# A nanobody against the UPF0342 protein STH1710

The surface that this nanobody covers on STH1710, a UPF0342 protein from Bacillota, is mostly helical. Leucine, valine, isoleucine, methionine and tyrosine side chains lie among glutamines and charged residues, so the site offers both nonpolar patches and hydrogen-bonding partners.

Target sequence: MYDHAHSLARALKESQEYKSFQAAREKIKGKPAAEQMIADFHKRQMELQAEVLQGKELTQEQKEGLERLYNVLIQDLDIRDYLMAEQRLGTLLSDVYKIIGEAVDVDLPFTK

Starting nanobody: EVQLVESGGGLVQAGGSLRLSCVASGISLFFFNVAWYRQPPGNERDWVATIMGTVTDYADSVKGRFTVSRDNAKNTLYLQMNSLEPEDTATYYCWDFFLGIWGQGTLVTVSS

Predicted starting complex, target first:
Amino acid sequence: MYDHAHSLARALKESQEYKSFQAAREKIKGKPAAEQMIADFHKRQMELQAEVLQGKELTQEQKEGLERLYNVLIQDLDIRDYLMAEQRLGTLLSDVYKIIGEAVDVDLPFTK
Amino acid sequence: EVQLVESGGGLVQAGGSLRLSCVASGISLFFFNVAWYRQPPGNERDWVATIMGTVTDYADSVKGRFTVSRDNAKNTLYLQMNSLEPEDTATYYCWDFFLGIWGQGTLVTVSS
């Protein structure tokens, strides 16, 4: 069992998704303004995602507000690259967790 | 309920073209941060292309042949696939990063 888990961890670390994310994260490191903008965006996105999960429809103002924030973020090439890499790695991890959850027929906490 | 529905798949000869569509139902969707993935028979899902705001990015294997675009008025994401090769045979999925959901997939088969 644990040999396979270590093999998976090595495969994840060798993936292009992980390498791209690490490279992008290094460019953001030590830039407090960029780190704060990313954190504020994640907080706002999570708030809106929570409303949708509760069955609410987003207003046009909420959609436009998130769009404006996003368009500001992607003007910084380092922030853009970070968000692109983060999303691809997140999708890869989501797929890995779904494979595990389906194989053992258990709802994992972060796959709900 | 919110669902993503892909369409436009089919059988095409090598060198041919197809245009895939992805339409959201149940909510006006954020096609500001979405991707196309594909799953070849017997293989894992591979990233194909992302549109993030006004920025697009592509996997090396499809650069110059595939174009991702969107039509906000129709709430539709497109993948134009040109110069198709047998290696492009896969089920194609759209993925919305805000909603964290996959579409049902549309099968593309490229014959020699």

All structures and changes in binding described here come from calculation, with no experimental measurement behind them. Numbering runs sequentially along each chain and follows no antibody scheme. Every substitution is in the binder, and the residues it is said to contact are the target's. Each mutant is built on, and compared with, the best design so far, called the incumbent.

1. Ser28Leu + Thr54Pro. In CDR1, Ser28 hydrogen-bonds to target Lys63 through both side chain and backbone, while Thr54 in CDR2 grazes Ile74. Predicted affinity is far lower, and the starting design stays. The mutant has no reliable modelled position on the target. Leucine lacks the hydroxyl and proline restricts the backbone, so either could be responsible.

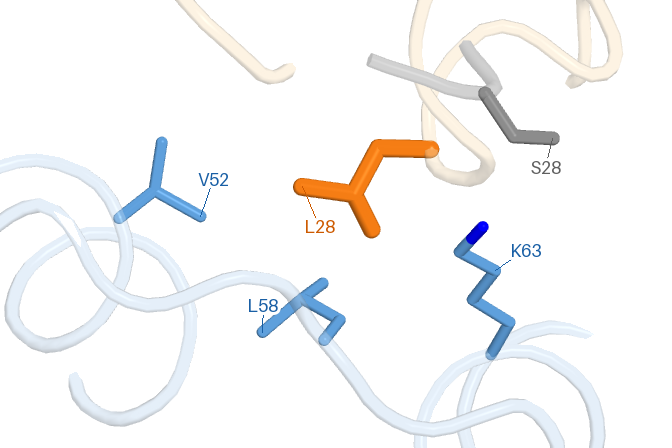
Ser28Leu, overlaid on the earlier pose, lies near target Val52, Leu58 and Lys63, with the old side chain gray, the new one orange and target residues blue, as in all close-ups. In every panel, a dashed line is a polar contact in that particular model; the description keeps to bonds found in a majority of the models.

2. Phe32Arg. This CDR1 ring rests against target Glu67. The substitution is predicted to weaken binding greatly and is dropped. Arginine could in principle pair with the glutamate, but no dependable pose emerges to explain the result. A nearby opposite charge is evidently no guarantee of a gain.

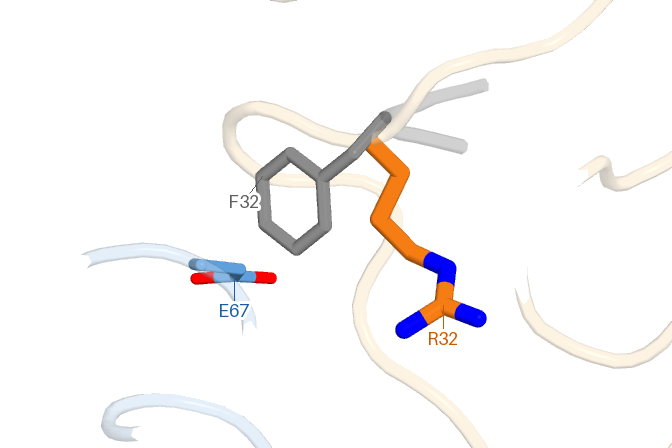
Phe32Arg is shown beside target Glu67.

3. Thr54Ser + Gly100Arg. Thr54 only brushes target Ile74, and Gly100 in CDR3 has no lasting contact. The mutant scores above the starting design and becomes the incumbent. Ser54 still brushes Ile74, and Arg100 just reaches Phe110. Such faint contacts do not explain the gain, and neither substitution can be credited alone.

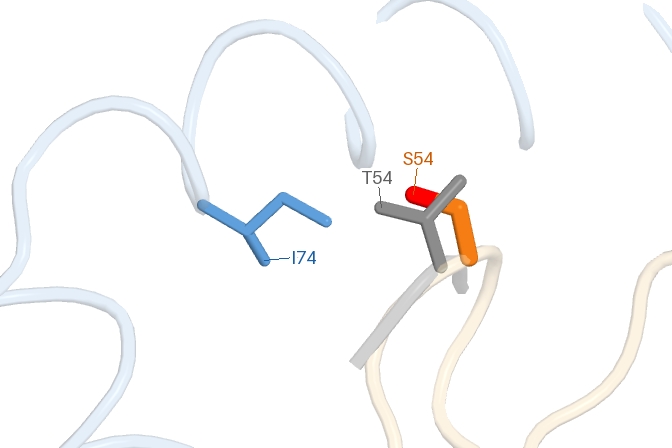
Thr54Ser is shown beside target Ile74.

4. Asn33Trp + Phe97Gln + Arg100Met. Asn33 in CDR1 hydrogen-bonds to target Tyr70 and Gln87, Phe97 in CDR3 lies against Gln87, and Arg100 grazes Phe110. Predicted affinity is lower, so the incumbent stands. Trp33 contacts Phe41, Leu83 and Gln87, Gln97 stays on Gln87, and Met100 has no stable partner. Both Asn33 hydrogen bonds vanish, as do those from binder Trp95 and Trp102, although binder Tyr37 gains one. The new packing may not repay these polar losses.

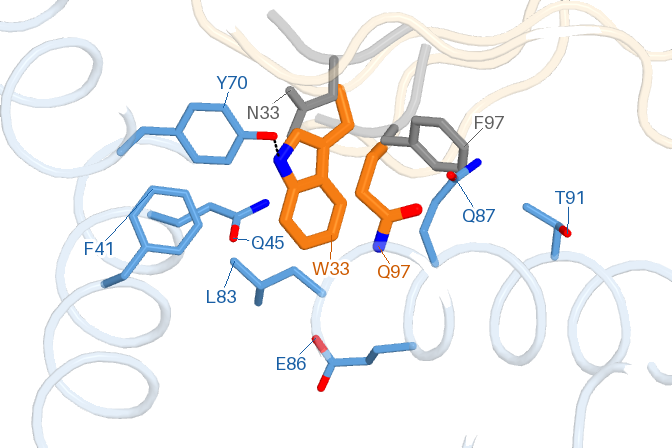
Asn33Trp and Phe97Gln are shown with target Phe41, Tyr70, Leu83 and Gln87.

5. Leu29Ile + Phe32Ala + Phe98Leu. In the incumbent, neither CDR1 residue holds a consistent contact, whereas Phe98 in CDR3 spreads over target Gln45, Leu48, Gln49, Val52, Leu58 and Leu66. Together the substitutions are predicted to strengthen binding, and all are kept. Ile29 grazes Leu58 and Lys63, Ala32 fits against Glu67 and Tyr70, and Leu98 retains Leu48, Gln49 and Val52. Binder Ile27, Phe30 and Ser54 also gain contacts. Smaller side chains may let the loops settle closer, though the individual contributions are unresolved.

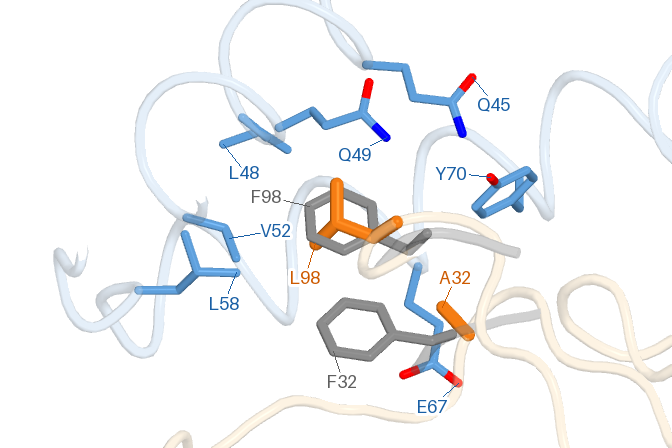
Phe98Leu and Phe32Ala are shown with target Leu48, Gln49, Val52, Glu67 and Tyr70.

6. Ser28Tyr + Val55Ile + Leu98Tyr. Ser28 hydrogen-bonds to target Glu57 and Lys63, Val55 in CDR2 sits on Ile74 and Arg80, and Leu98 covers Leu48, Gln49 and Val52. The mutant scores far below the incumbent and is set aside. The binder shifts, with Tyr98 moving to Phe41, Gln45 and Tyr70 and Tyr28 only skimming Lys63. Ile55 keeps the valine's partners, so the two bulky tyrosines are the likelier cause.

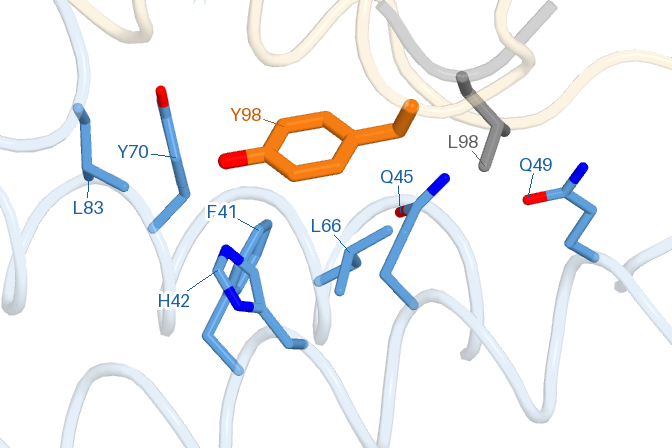
Leu98Tyr is shown with target Phe41, Gln45, Gln49 and Tyr70.

7. Ser54Asp + Phe97Met + Leu98Arg. Ser54 hydrogen-bonds to target Asn71, Phe97 contacts Gln45 and Gln87, and Leu98 occupies the patch around Leu48. Predicted affinity is much lower, and none of the three is kept. In a displaced pose, Asp54 loses Asn71, Met97 lies against Phe41, Tyr70 and Leu83, and Arg98 moves to Leu66 and Tyr70. A charge probably suits the largely nonpolar Leu48 patch poorly, but the other substitutions may contribute.

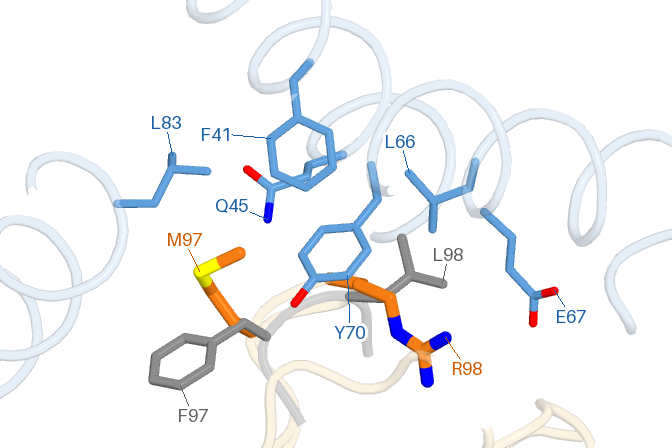
Leu98Arg and Phe97Met are shown with target Phe41, Gln45, Leu66, Tyr70 and Leu83, the old binder overlaid on the new pose.

8. Val55Pro + Asp57Gln. In CDR2, Val55 leans on target Ile74 and Arg80, and Asp57 on Met84. The pair is predicted to weaken binding sharply and is discarded. Gln57 keeps Met84, but Pro55 hardly reaches Arg80, the binder moves, and its Ser54 loses both hydrogen bonds to Asn71. Proline may distort the loop, although it is not tested alone.

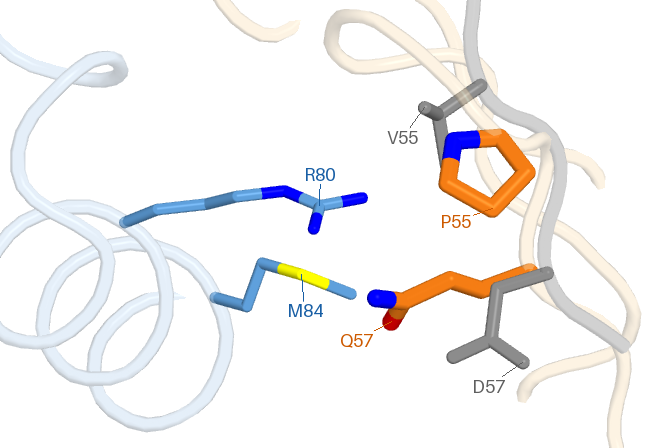
Val55Pro and Asp57Gln are shown with target Arg80 and Met84, the old binder overlaid on the new pose.

9. Phe30Asp. This CDR1 ring lies across target Lys63 and Glu64. The mutant falls far below the incumbent in score and goes no further. Asp30 makes a backbone hydrogen bond to Glu67 but brings its carboxylate close to that residue's own. Charge repulsion, together with lost packing, is the likely reason.

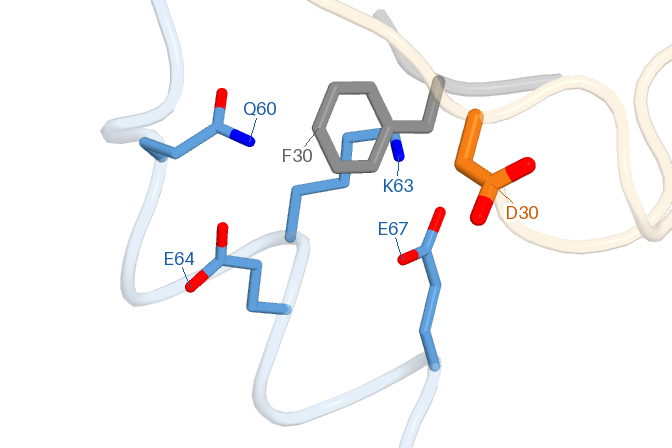
Phe30Asp is shown with target Gln60, Lys63, Glu64 and Glu67.

10. Val34Ser. Val34, at the end of CDR1, has no persistent contact with the target. Predicted affinity is higher, and this mutant becomes the incumbent. Ser34 makes no contact either. Binder Phe30 gains Glu67, while Leu98 loses Val52 and Phe97 loses its backbone bond to Gln45. The benefit is presumably indirect, perhaps through loop positioning, as the contacts alone do not account for it.

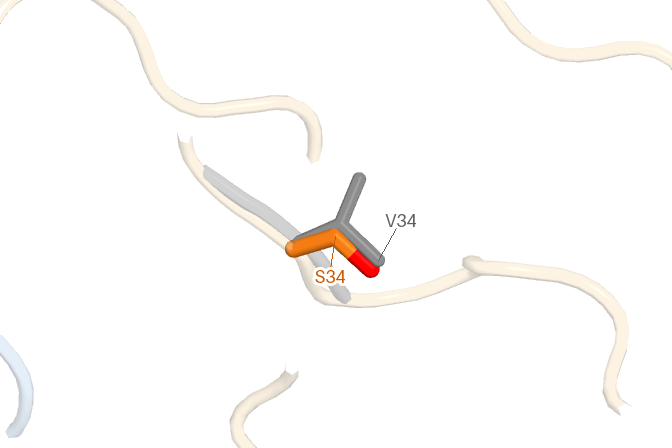
Val34Ser is shown with no target residue near enough to draw.

11. Phe30Leu. The ring now spans target Lys63, Glu64 and Glu67. Predicted affinity is essentially unchanged, and phenylalanine stays. Leu30 keeps Lys63 and Glu64, suggesting that an aliphatic side chain can cover the hydrocarbon portions of these charged residues about as well as a ring.

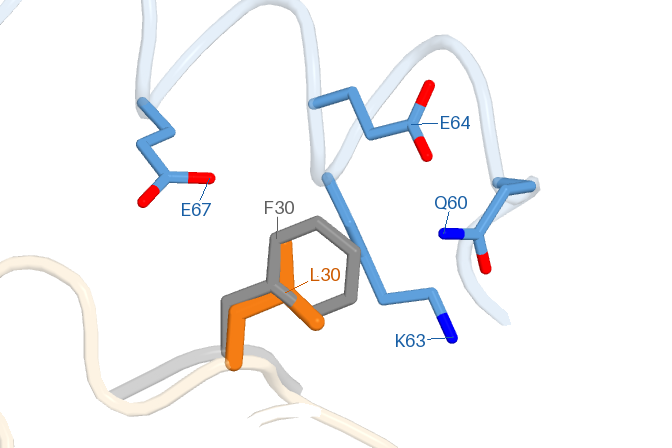
Phe30Leu is shown with target Gln60, Lys63, Glu64 and Glu67.

12. Met52Ala. From CDR2, Met52 reaches a hydrophobic cluster of target Tyr70, Ile74, Leu83 and Met84. The substitution is predicted to weaken binding and is not adopted. Ala52 makes only glancing contact with Ile74 and Met84, so its methyl group probably leaves the cluster underfilled.

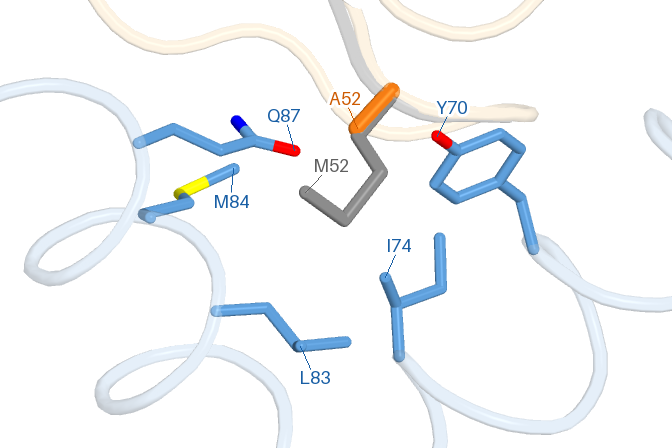
Met52Ala is shown with target Tyr70, Ile74, Leu83 and Met84.

13. Leu98Gly. Leu98 presses on target Leu48 and Gln49, and its backbone hydrogen-bonds to Gln49. Predicted affinity is far lower, so leucine remains. Gly98 scarcely meets Gln45 and Gln49, and binder Phe97 also loses its backbone bond to Gln49. Binder Leu99 picks up Val52, apparently too little to offset the missing side chain and a probably looser loop.

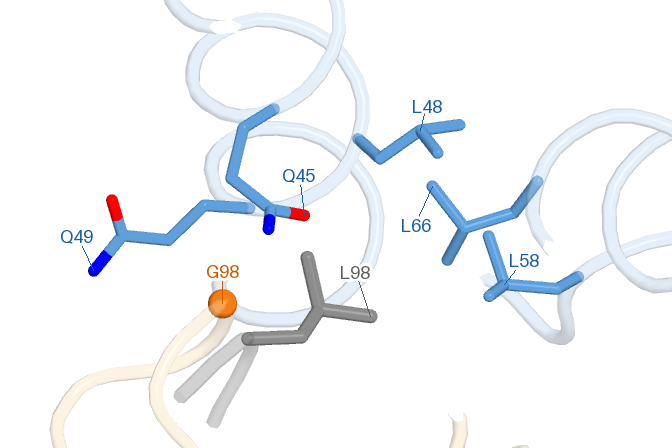
Leu98Gly is shown with target Gln45, Leu48 and Gln49.

14. Met52Leu + Phe97Tyr. Met52 fills the cluster around target Tyr70, while Phe97 rests on Gln87 and bonds to Gln49 through its backbone. The mutant scores about level with the incumbent, which is retained. Leu52 keeps Tyr70, Ile74 and Met84 but misses Leu83, and Tyr97 reproduces the phenylalanine's contacts. Both appear to be tolerated because they preserve size and much of the original chemistry.

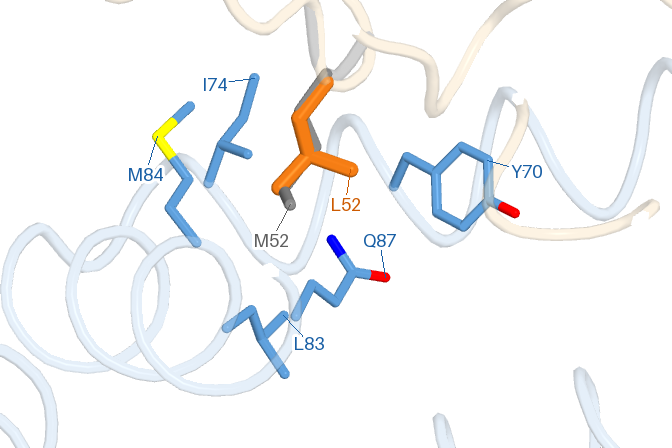
Met52Leu is shown with target Tyr70, Ile74, Leu83 and Met84.

15. Gly53Thr. This CDR2 glycine lightly touches target Tyr70 and Asn71. No clear change in binding is predicted, and glycine stays. Thr53 fits against Glu67, Tyr70 and Asn71 and hydrogen-bonds to the last. However, binder Ala32, Met52 and Ser54 each give up a contact, so gains and losses may cancel.

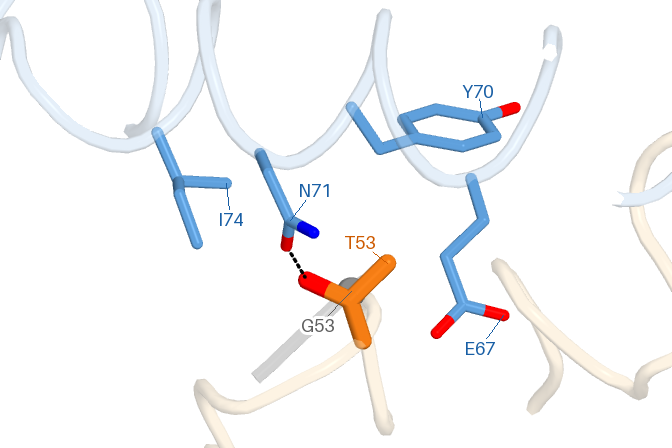
Gly53Thr is shown with target Glu67, Tyr70, Asn71 and Ile74.

16. Ala32Tyr + Phe97Asp + Arg100Lys. Ala32 sits against target Glu67 and Tyr70, Phe97 contacts Gln49 and Gln87, and Arg100 skims Gln49, Gly90, Ser94 and Phe110. The mutant scores below the incumbent and is dropped. Tyr32 keeps the alanine's partners, Asp97 hydrogen-bonds to Gln45, and Lys100 remains peripheral. Binder Ser54 loses its bonds to Asn71. Added bulk at 32 or a charge replacing the ring at 97 could be responsible.

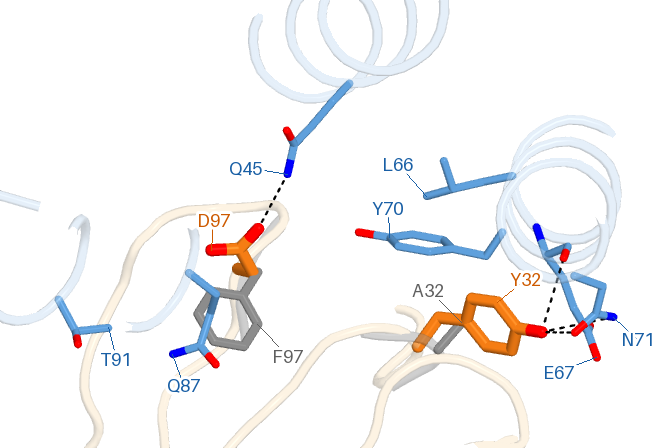
Ala32Tyr and Phe97Asp are shown with target Gln45, Glu67, Tyr70 and Gln87.

17. Phe97His + Leu98Tyr. These CDR3 neighbours lie on target Gln87 and Leu48 respectively, and both contact Gln49. The pair is predicted to weaken binding substantially, leaving the incumbent in place. Tyr98 covers Leu48, Gln49, Val52 and Leu58 and adds a hydrogen bond to the Leu48 backbone, while His97 keeps only faint contacts. The loss at 97 may outweigh these gains, although the other mutant carrying Tyr98 also fares poorly.

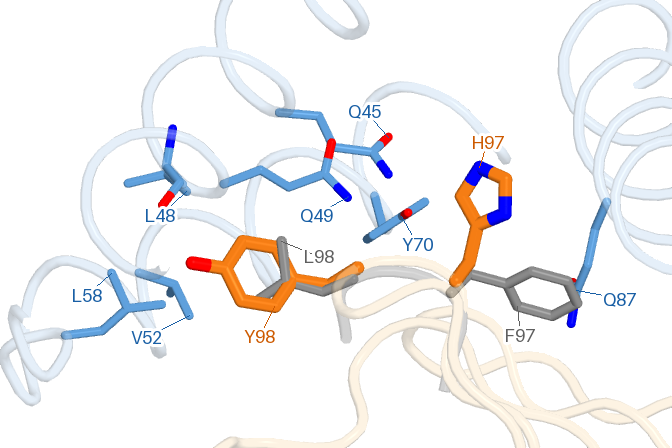
Leu98Tyr and Phe97His are shown with target Leu48, Gln49, Val52, Leu58 and Gln87.

18. Phe30Thr + Ser54Thr + Ile101Thr. Phe30 covers target Lys63, Glu64 and Glu67, Ser54 hydrogen-bonds to Asn71, and Ile101 in CDR3 grazes Lys112. Predicted affinity is about the same, and the incumbent holds. Thr30 keeps Lys63 and hydrogen-bonds to Glu67, Thr54 merely brushes Asn71 and Ile74, and Thr101 has no regular contact. Unlike aspartate, a neutral hydroxyl at 30 can pair with the glutamate, perhaps offsetting losses elsewhere.

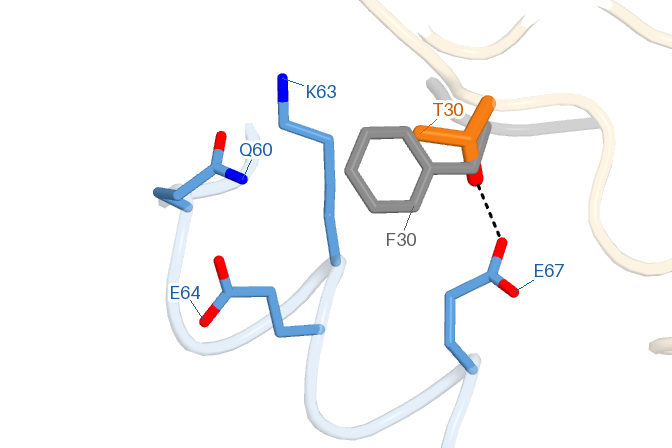
Phe30Thr is shown with target Gln60, Lys63, Glu64 and Glu67.

19. Met52Val. Met52 contacts target Tyr70, Ile74, Leu83 and Met84. Predicted affinity is lower with valine, and methionine is kept. Val52 misses Leu83, and binder Leu98 loses its backbone bond to Gln49. The tolerated Leu52 mutant loses these too, so the difference more plausibly lies in how fully the shorter, β-branched valine fills the cluster.

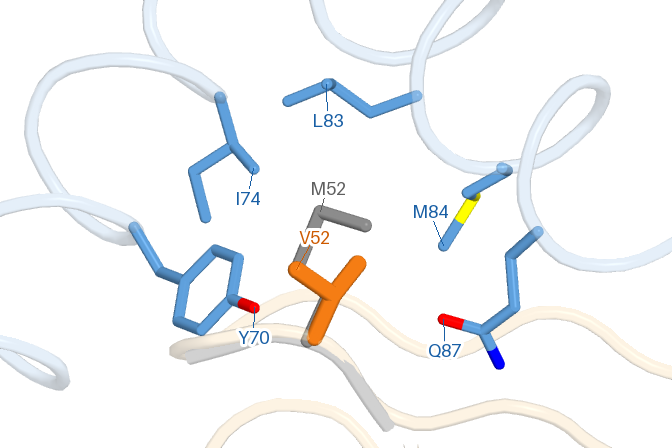
Met52Val is shown with target Tyr70, Ile74, Leu83 and Met84.

The best design overall is mutant 10, which carries Leu29Ile + Phe32Ala + Val34Ser + Thr54Ser + Phe98Leu + Gly100Arg. Its predicted affinity is far higher than that of the starting nanobody, and its interface is modelled with confidence.

Final nanobody: EVQLVESGGGLVQAGGSLRLSCVASGISIFFANSAWYRQPPGNERDWVATIMGSVTDYADSVKGRFTVSRDNAKNTLYLQMNSLEPEDTATYYCWDFLLRIWGQGTLVTVSS

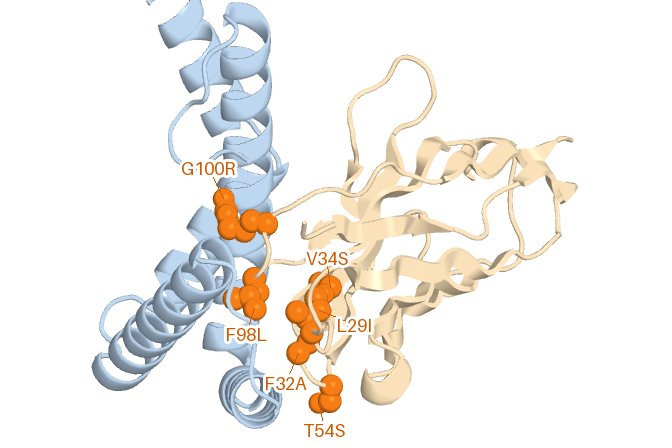
The final complex shows the target in pale blue and the binder in pale orange, with side chains that differ from the start as orange spheres.

The predictions favor a binder that covers two nonpolar patches on this target. Binder position 52 needs a long hydrophobic side chain, methionine or apparently leucine, for target Tyr70, Ile74 and Met84. Position 98 is well served by leucine against target Leu48 and Gln49. Beside it, the designs that fare well keep phenylalanine or tyrosine at 97, over target Gln87. Position 30 accepts varied neutral side chains near target Lys63 and Glu67, and the best design has small residues at 32 and 34.

Hydrogen bonds from binder Ser28, Asn33 and Ser54 to target Lys63, Tyr70, Gln87 and Asn71 accompany this packing, though none is tested in isolation. The binder's framework also takes part, with Tyr37, Trp47, Trp95 and Trp102 at or beside the CDR3 base contacting target Arg88, Thr91 and Asp95, and Arg70 pairing with target Glu67.

Single substitutions argue against aspartate at binder position 30, arginine at 32, alanine or valine at 52, and glycine at 98. Proline at 54 or 55, bulk at 28, and tyrosine or arginine at 98 are also suspect, but the evidence against them comes only from combined mutants.